Editing a nanobody against a cyclophilin-like protein

The target is a cyclophilin-like domain-containing protein from Flavobacteriales, possibly just one domain of it: MKTTLVLLTTFFSTIIFGQNQSGKIILISSGQLSEYETVTINDINFDLVMNSIHDTIYIQTMEPKFVTKEGYHVGKQFTELPITIQQNLIRYPGWGYFYKLASGWSIAFFEGKTRTDSYPNANSKIKLIFKRK

The starting nanobody, numbered sequentially rather than by an antibody scheme, is: QVQLVESGGGLVQAGGSLRLSCTASGRTSSLKVVAWFRQAPGKERDRVSAILWRGSSTWYHDSVKGRFTISRDNAKNTVYLQMNSLKPEDTAVYYCAANESYFGFRNELIDYWGQGTQVTVSS

A model of the two together, with the target as the first chain:
């Protein structure tokens, strides 16, 4: 498990998950509309999707307080990224421009209503950090 | 760029049925998800059901599962909500909503809203 995911998993047994925030809808990589719940871990809100056997299959956050081991967080400017990352964001229409980090977390840029109206530019900032199986 | 128009609301006795329609016009090819929300008096707007604009996946709030069915007619750019076994608790203004992206159906993240159609279920 990644360092952040291990910490998240370690805290599950000792943290009361947030009250009924279910009913938020998200599409996951399987093409299935799913419900997610919001939980708070170390004063950071995460949105989780679990499968029918309660394994976490998707996790995301929009909170700048969460920092990946590589040092990335929501709000980090596009121009602060290494040039190799700036040039290699992958376009997923309807989803955003993504880059997967060595830790397994992905950073996301959202550009316009389709989230991919244009490639990220000097005014762009990371909007979401997420991880999926 | 996209306009959504609901129709089909009305007054119905408990146990009855209604079918709501939401017709999209404009640049509809960019849509990804369409959903129905409802707002009862004094309550926040809450999601009811959702469907992919392209694809087969649907979603239902637990309070309506087994009673409501969402469907789509691509040729008419129309999404339907078939509401069966209606209860007084289903009384609300029903809104059609649509997004050009896939993440989340929060009120503040919705790209387009319809005007709403009143559904009233009498006991």

Nothing here was measured in a lab: the structures are computed, and each effect is judged by how the predicted interface scores.

1. In the binder's CDR3 loop, Gly104 makes a backbone hydrogen bond with target Ile25, while Phe105 has no steady partner. What follows from changing glycine 104 to methionine and phenylalanine 105 to glycine? The mutant is predicted to be advantageous and becomes the baseline. Met104 lies against target Trp95 and Arg115, and its backbone bonds to Gln60. Its flexible, nonpolar chain may suit that surface, though either edit could be responsible.

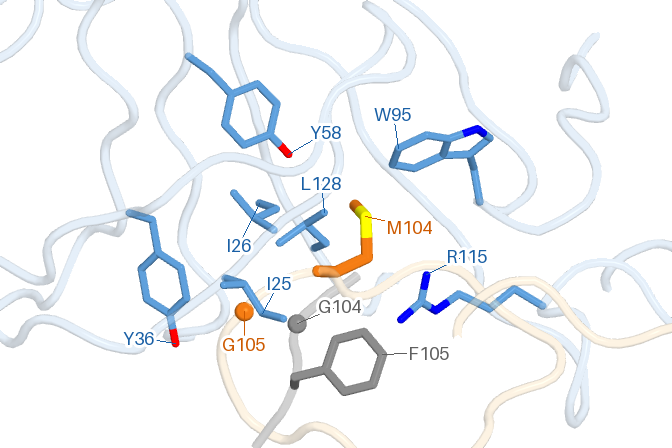
Glycine 104 to methionine and phenylalanine 105 to glycine near target Ile25, Trp95 and Arg115, with old side chains gray, new ones orange and target residues blue. The close-ups each come from a single predicted structure, whose polar contacts are dashed; some don't hold up in repeat predictions, and the text doesn't count them.

2. Binder Ser57, in CDR2, touches target Gln32 and hydrogen-bonds to the Leu33 backbone; Glu108, in CDR3, has no lasting contact. How do serine 57 to aspartate and glutamate 108 to lysine fare? They are far inferior by the score, so the baseline stays. No reliable binding arrangement emerges, leaving no contacts to explain why.

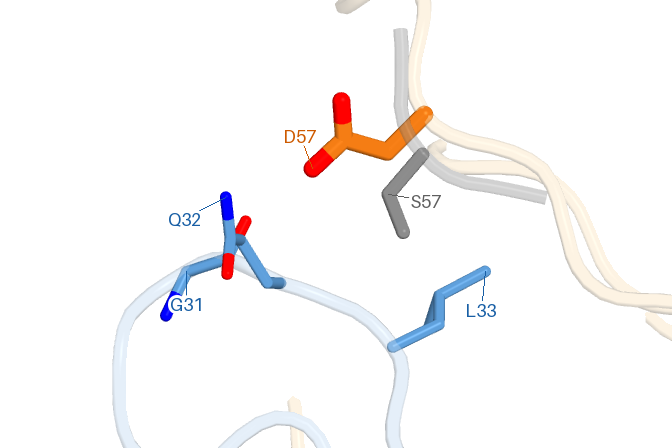
Serine 57 to aspartate, with target Gly31, Gln32 and Leu33.

3. Binder Leu52, in CDR2, rests on target Leu27 and Leu33, while Phe103 touches Ile25 and pairs backbones with Leu27. What about leucine 52 to glutamine and phenylalanine 103 to arginine? The pair is predicted to be very damaging. The binder shifts, Gln52 meets target Ile28, and Arg103 hydrogen-bonds to Tyr58 and Gln60. These bonds may not repay the lost nonpolar packing.

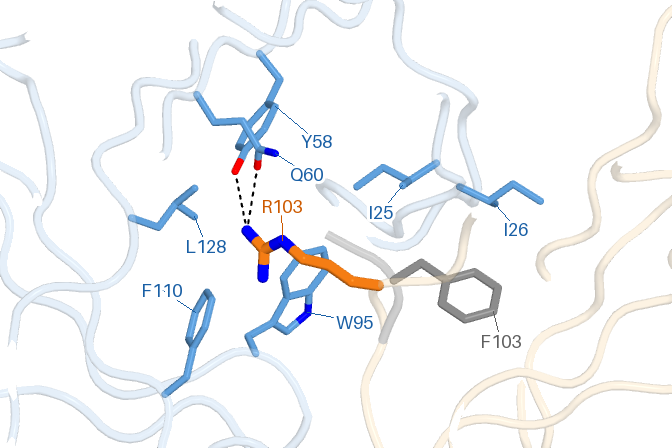
Phenylalanine 103 to arginine, with target Ile25, Tyr58 and Gln60.

4. With binder Leu52 again on the two target leucines and Glu108 free, what do leucine 52 to tyrosine and glutamate 108 to isoleucine do? The mutant is greatly inferior by the score, and its placement is uncertain. Tyrosine may fit poorly there, but replacing Glu108, as in mutant 2, could also matter.

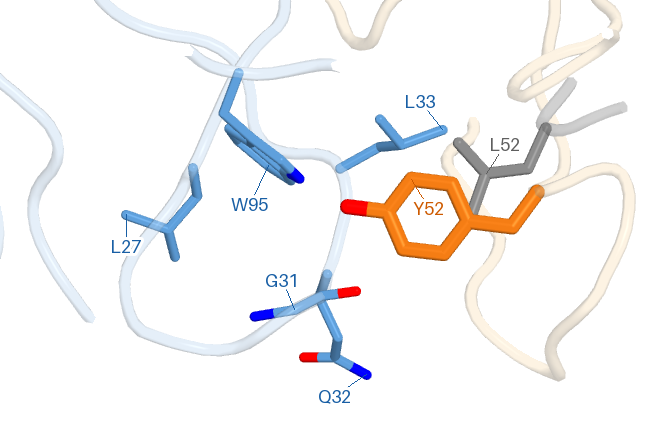
Leucine 52 to tyrosine, with target Leu27, Leu33 and Trp95.

5. Binder Phe103 lies on target Ile25, and Met104 on Trp95 and Arg115. What comes of phenylalanine 103 to leucine and methionine 104 to alanine? This is predicted to be damaging. Leu103 keeps Ile25 but loses the backbone bond to target Leu27, and Ala104 only grazes its neighbours, probably being too short to replace methionine.

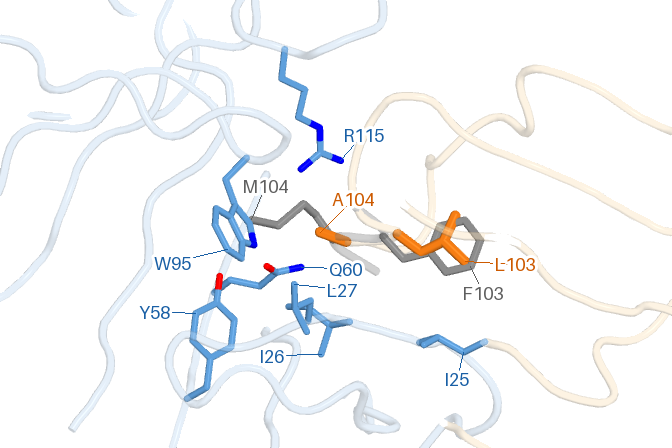
Phenylalanine 103 to leucine and methionine 104 to alanine, with target Ile25, Leu27 and Trp95.

6. In CDR3, binder Glu100 sits against target Lys113 and Thr114, and Asn107 against Met62. How does the score respond to glutamate 100 to arginine and asparagine 107 to glutamate? The mutant is inferior by a wide margin. Arg100 keeps the same partners, while Glu107 has no steady one. A positive charge beside target Lys113 is a plausible liability.

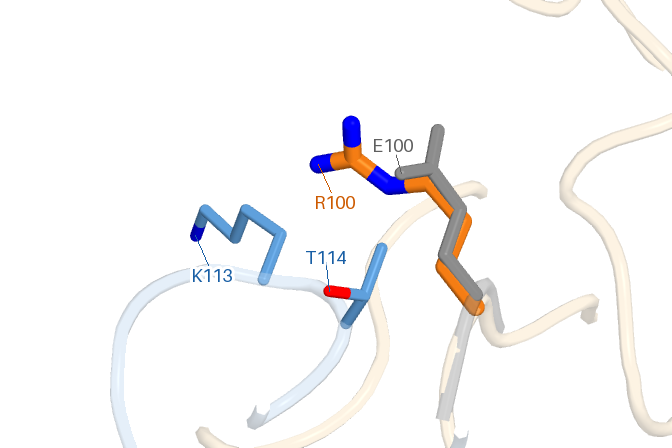
Glutamate 100 to arginine, with target Lys113 and Thr114.

7. Binder Phe103 still contacts target Ile25 and Leu27, and Asn107 contacts Met62. What happens with phenylalanine 103 to glutamine and asparagine 107 to leucine? The result is superior by the score and is the new baseline. The binder repositions, bringing Lys32 onto target Gly94 and Val33 onto Leu33. Gln103 touches the target only lightly and Leu107 not steadily, so the gain may come from this reseating.

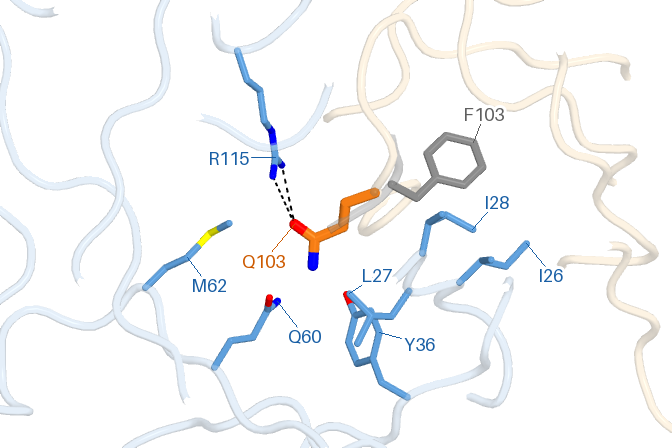
Phenylalanine 103 to glutamine, with target Ile26, Tyr36, Gln60 and Arg115.

8. Now binder Leu52 touches target Leu33, and Gln103 brushes Ile26, Tyr36 and their neighbours. What is the effect of leucine 52 to isoleucine and glutamine 103 to phenylalanine? It is predicted to be severely damaging, with no dependable complex. Phenylalanine served in earlier baselines, so isoleucine's different branching or a mismatch with Leu107 may be involved.

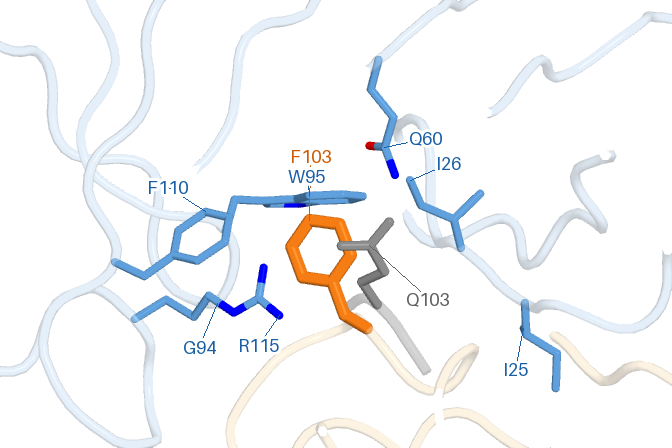
Glutamine 103 to phenylalanine, with target Ile25, Ile26 and Trp95.

9. In CDR3, binder Ser101 meets target Arg115, while Tyr102 lies on Gly94 and Trp95 and pairs backbones with Gly94. Where do serine 101 to leucine and tyrosine 102 to arginine lead? To a mutant far inferior by the score. The binder moves, Leu101 reaches target Leu27, and Arg102 merely skims Lys113 and Arg115. Losing the ring against Trp95 probably contributes.

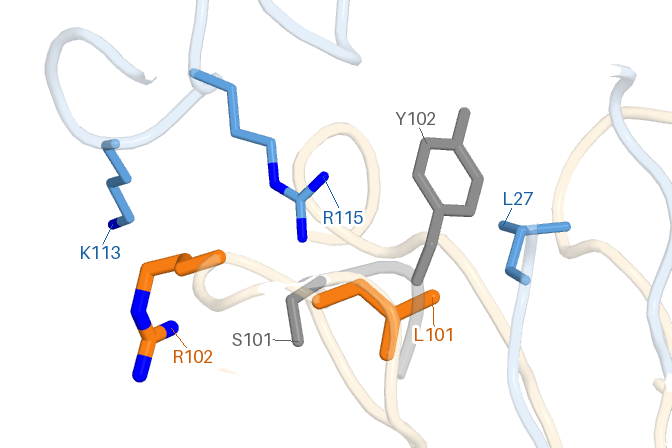
Serine 101 to leucine and tyrosine 102 to arginine, with target Leu27, Lys113 and Arg115 and the old binder overlaid on the new pose.

10. Binder Val33, in CDR1, touches target Leu33, and Met104 now only grazes Ile25. How do valine 33 to isoleucine and methionine 104 to glycine turn out? They are predicted to be highly damaging. Ile33 adds target Leu27 and the Gly104 backbone bonds to Gln60, but the binder shifts and Glu100 leaves Lys113 and Thr114. A second consecutive glycine may make CDR3 too flexible.

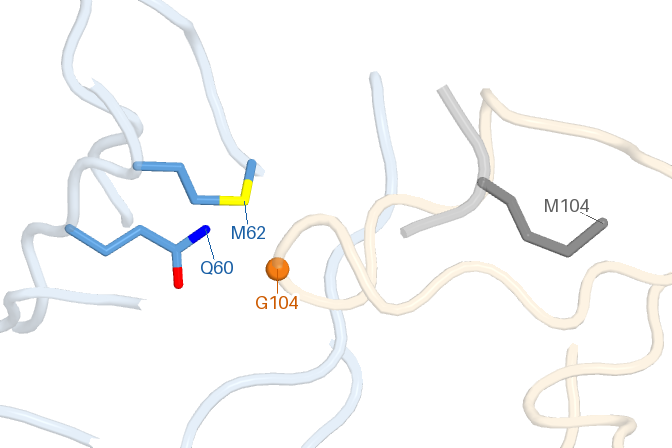
Methionine 104 to glycine, with target Gln60 and Met62 and the old binder overlaid on the new pose.

11. Binder Tyr102 covers target Gly94 and Trp95, while Tyr112, late in CDR3, is in faint contact with Lys113. What of tyrosine 102 to arginine and tyrosine 112 to asparagine? This mutant is much inferior by the score and cannot be placed with confidence. It shares Arg102 with mutant 9, which casts suspicion on that edit without isolating it.

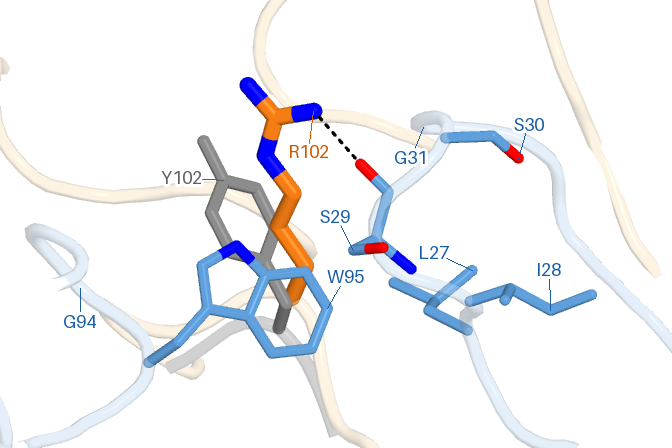
Tyrosine 102 to arginine, with target Leu27, Gly94 and Trp95.

12. Binder Leu52 leans on target Leu33, and Glu100 on Lys113 and Thr114. What results from leucine 52 to glycine and glutamate 100 to threonine? The edits are predicted to be very damaging, and no trustworthy arrangement appears. Removing a nonpolar contact, or a negative charge near target Lys113, could each be costly.

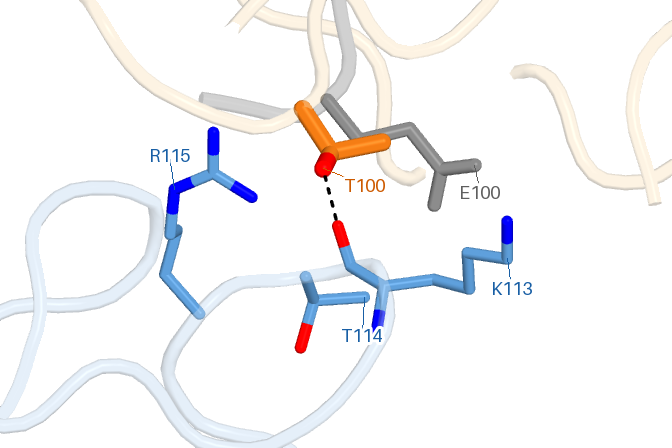
Glutamate 100 to threonine, with target Lys113, Thr114 and Arg115.

13. Binder Trp59, in CDR2, spans target Leu33, Ser34 and Glu35, and Met104 brushes Ile25. How do tryptophan 59 to asparagine and methionine 104 to phenylalanine compare with the baseline? They are inferior by the score. Phe104 pairs backbones with target Ile25, but Asn59 makes only glancing contact, probably because a small amide cannot cover the strand as a broad ring does.

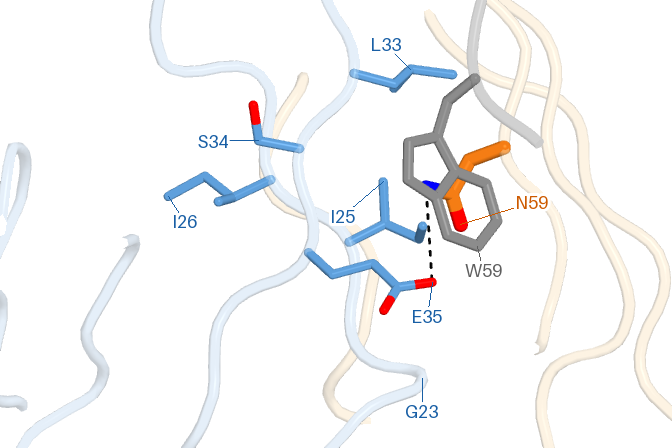
Tryptophan 59 to asparagine, with target Ile25, Leu33, Ser34 and Glu35.

14. Binder Tyr102 sits on target Gly94 and Trp95, with Tyr112 near Lys113. What do tyrosine 102 to methionine and tyrosine 112 to phenylalanine bring? The change is predicted to be strongly damaging. The binder slides, Met102 settles on target Leu27, and Glu100 and Ser101 lose their usual packing. Nonpolar character alone seems insufficient at 102, though Tyr112 changes too.

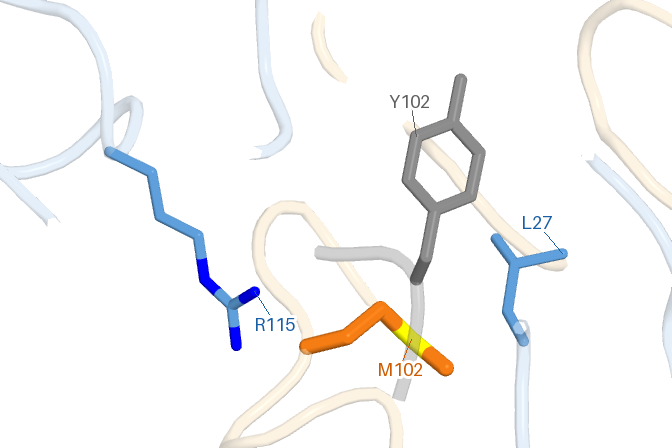
Tyrosine 102 to methionine, with target Leu27 and Arg115 and the old binder overlaid on the new pose.

15. In CDR1, binder Ser30 just reaches target Thr114, and Val33 touches Leu33. What follows from serine 30 to aspartate and valine 33 to isoleucine? The mutant is predicted to be advantageous and takes over as baseline. Asp30 packs against target Thr114, Ile33 keeps Leu33, and Gln103 gains a hydrogen bond to Tyr36. An acid may suit the loop carrying target Lys113 and Arg115. Ile33 also appeared in mutant 10, suggesting that Gly104 was the trouble there.

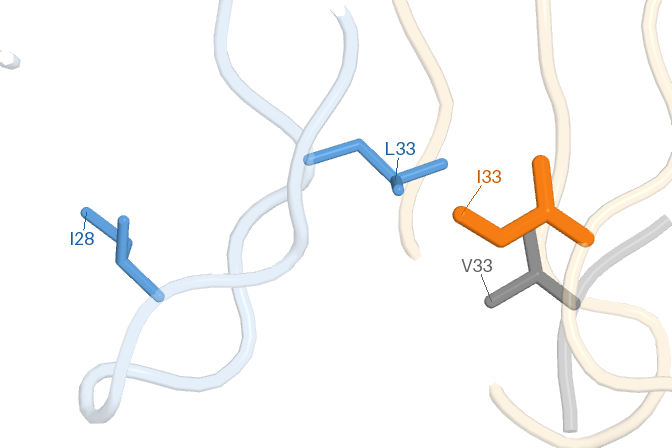
Valine 33 to isoleucine, with target Ile28 and Leu33.

16. Binder Ser101 adjoins target Arg115, while Arg106, in CDR3, skims Gln21 and Ser22. How do serine 101 to threonine and arginine 106 to phenylalanine fare? By the score they are far inferior. Thr101 keeps Arg115 and Phe106 grazes target Ile25, while binder Ala50 loses its packing on Ile25 and Gln103 on Tyr36. These modest changes hardly explain so large a drop.

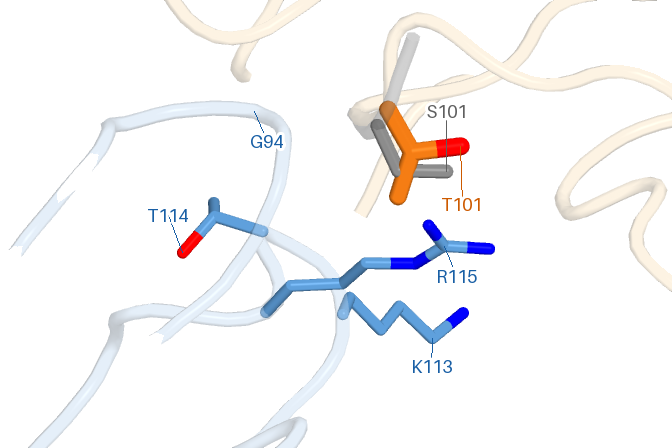
Serine 101 to threonine, with target Lys113, Thr114 and Arg115.

17. Binder Gln103 now touches target Ile26 and hydrogen-bonds to Tyr36 and Arg115, while Met104 pairs backbones with Lys24 and Ile25. What about glutamine 103 to isoleucine and methionine 104 to glycine? The pair is predicted to be severely damaging. The binder shifts, Ile103 scarcely meets Arg115, and Gly104 bonds to target Gln60 instead. Isoleucine cannot make glutamine's side-chain hydrogen bonds, and glycine may again loosen the loop.

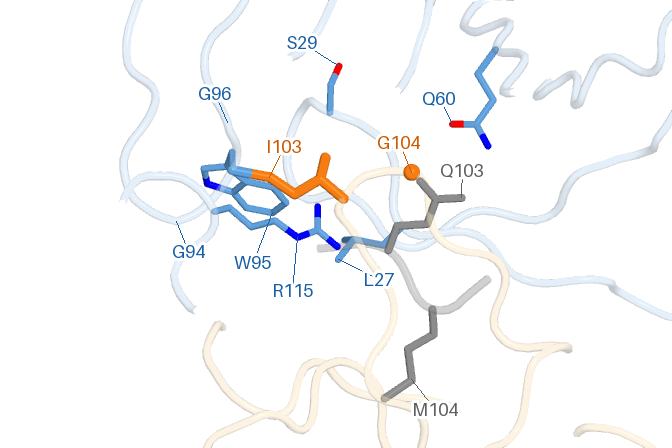
Glutamine 103 to isoleucine and methionine 104 to glycine, with target Gln60, Trp95 and Arg115.

18. Binder Ser57 hydrogen-bonds to the target Leu33 backbone, and Arg106 lightly touches Gln21 and Ser22. What comes of serine 57 to glutamate and arginine 106 to tryptophan? The mutant is greatly inferior by the score. Yet Glu57 keeps the bond and adds target Gly31 and Gln32, while Trp106 lies on Ser22 and Gly23. Binder Ala50 again leaves target Ile25, but the contacts offer little other explanation.

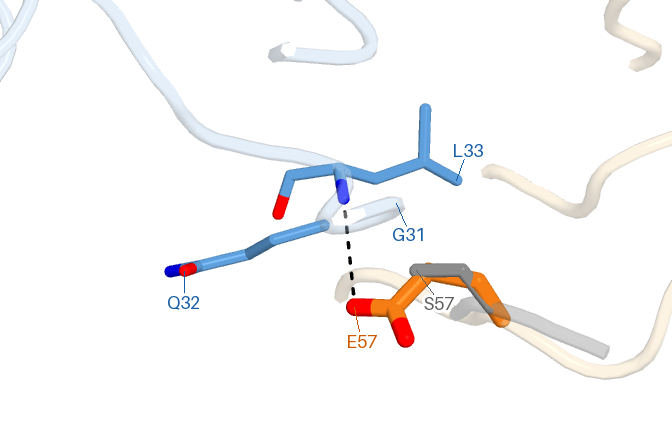
Serine 57 to glutamate, with target Gly31, Gln32 and Leu33.

The best design is mutant 15, which carries forward the edits of mutants 1 and 7. It is far superior to the start by the score, with a confidently predicted interface: QVQLVESGGGLVQAGGSLRLSCTASGRTSDLKIVAWFRQAPGKERDRVSAILWRGSSTWYHDSVKGRFTISRDNAKNTVYLQMNSLKPEDTAVYYCAANESYQMGRLELIDYWGQGTQVTVSS

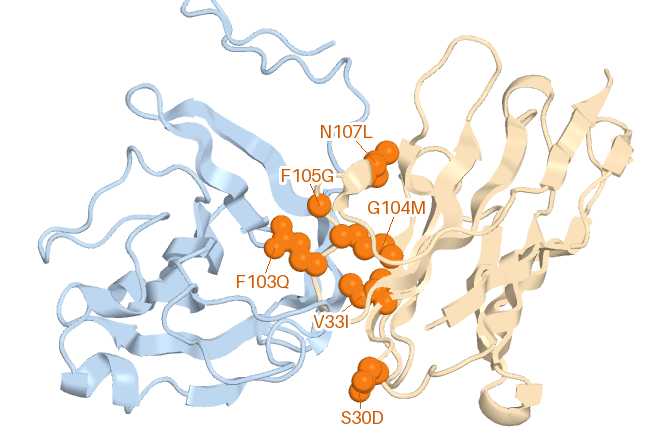
The final complex, with the target pale blue, the binder pale orange and side chains that differ from the start as orange spheres.

What does this target want? The predictions favor a CDR3 whose backbone, at binder Met104, Gly105 and Leu107, hydrogen-bonds along the target stretch from Gln21 to Ile25. They favor aromatic Tyr102 against target Leu27, Gly94 and Trp95, and polar Gln103 bonding to Tyr36 and Arg115. The target's nonpolar Ile25, Leu27 and Leu33 are covered by binder Ile33, Ala50, Leu52 and the broad Trp59, with small Ser57 bonding to the Leu33 backbone and framework Arg47 forming a salt bridge to Glu35. The positive loop from target Lys113 to Arg115 appears to suit the binder's acidic Asp30, Glu100 and Asp111, and its small Ser101.

The predictions disfavor mutants that replace binder Leu52, Trp59 or Tyr102, shrink Met104, or put arginine at 100, an acid at 57 or an aromatic ring at 106. Because every edit came with a partner, these are patterns rather than proof about any single residue.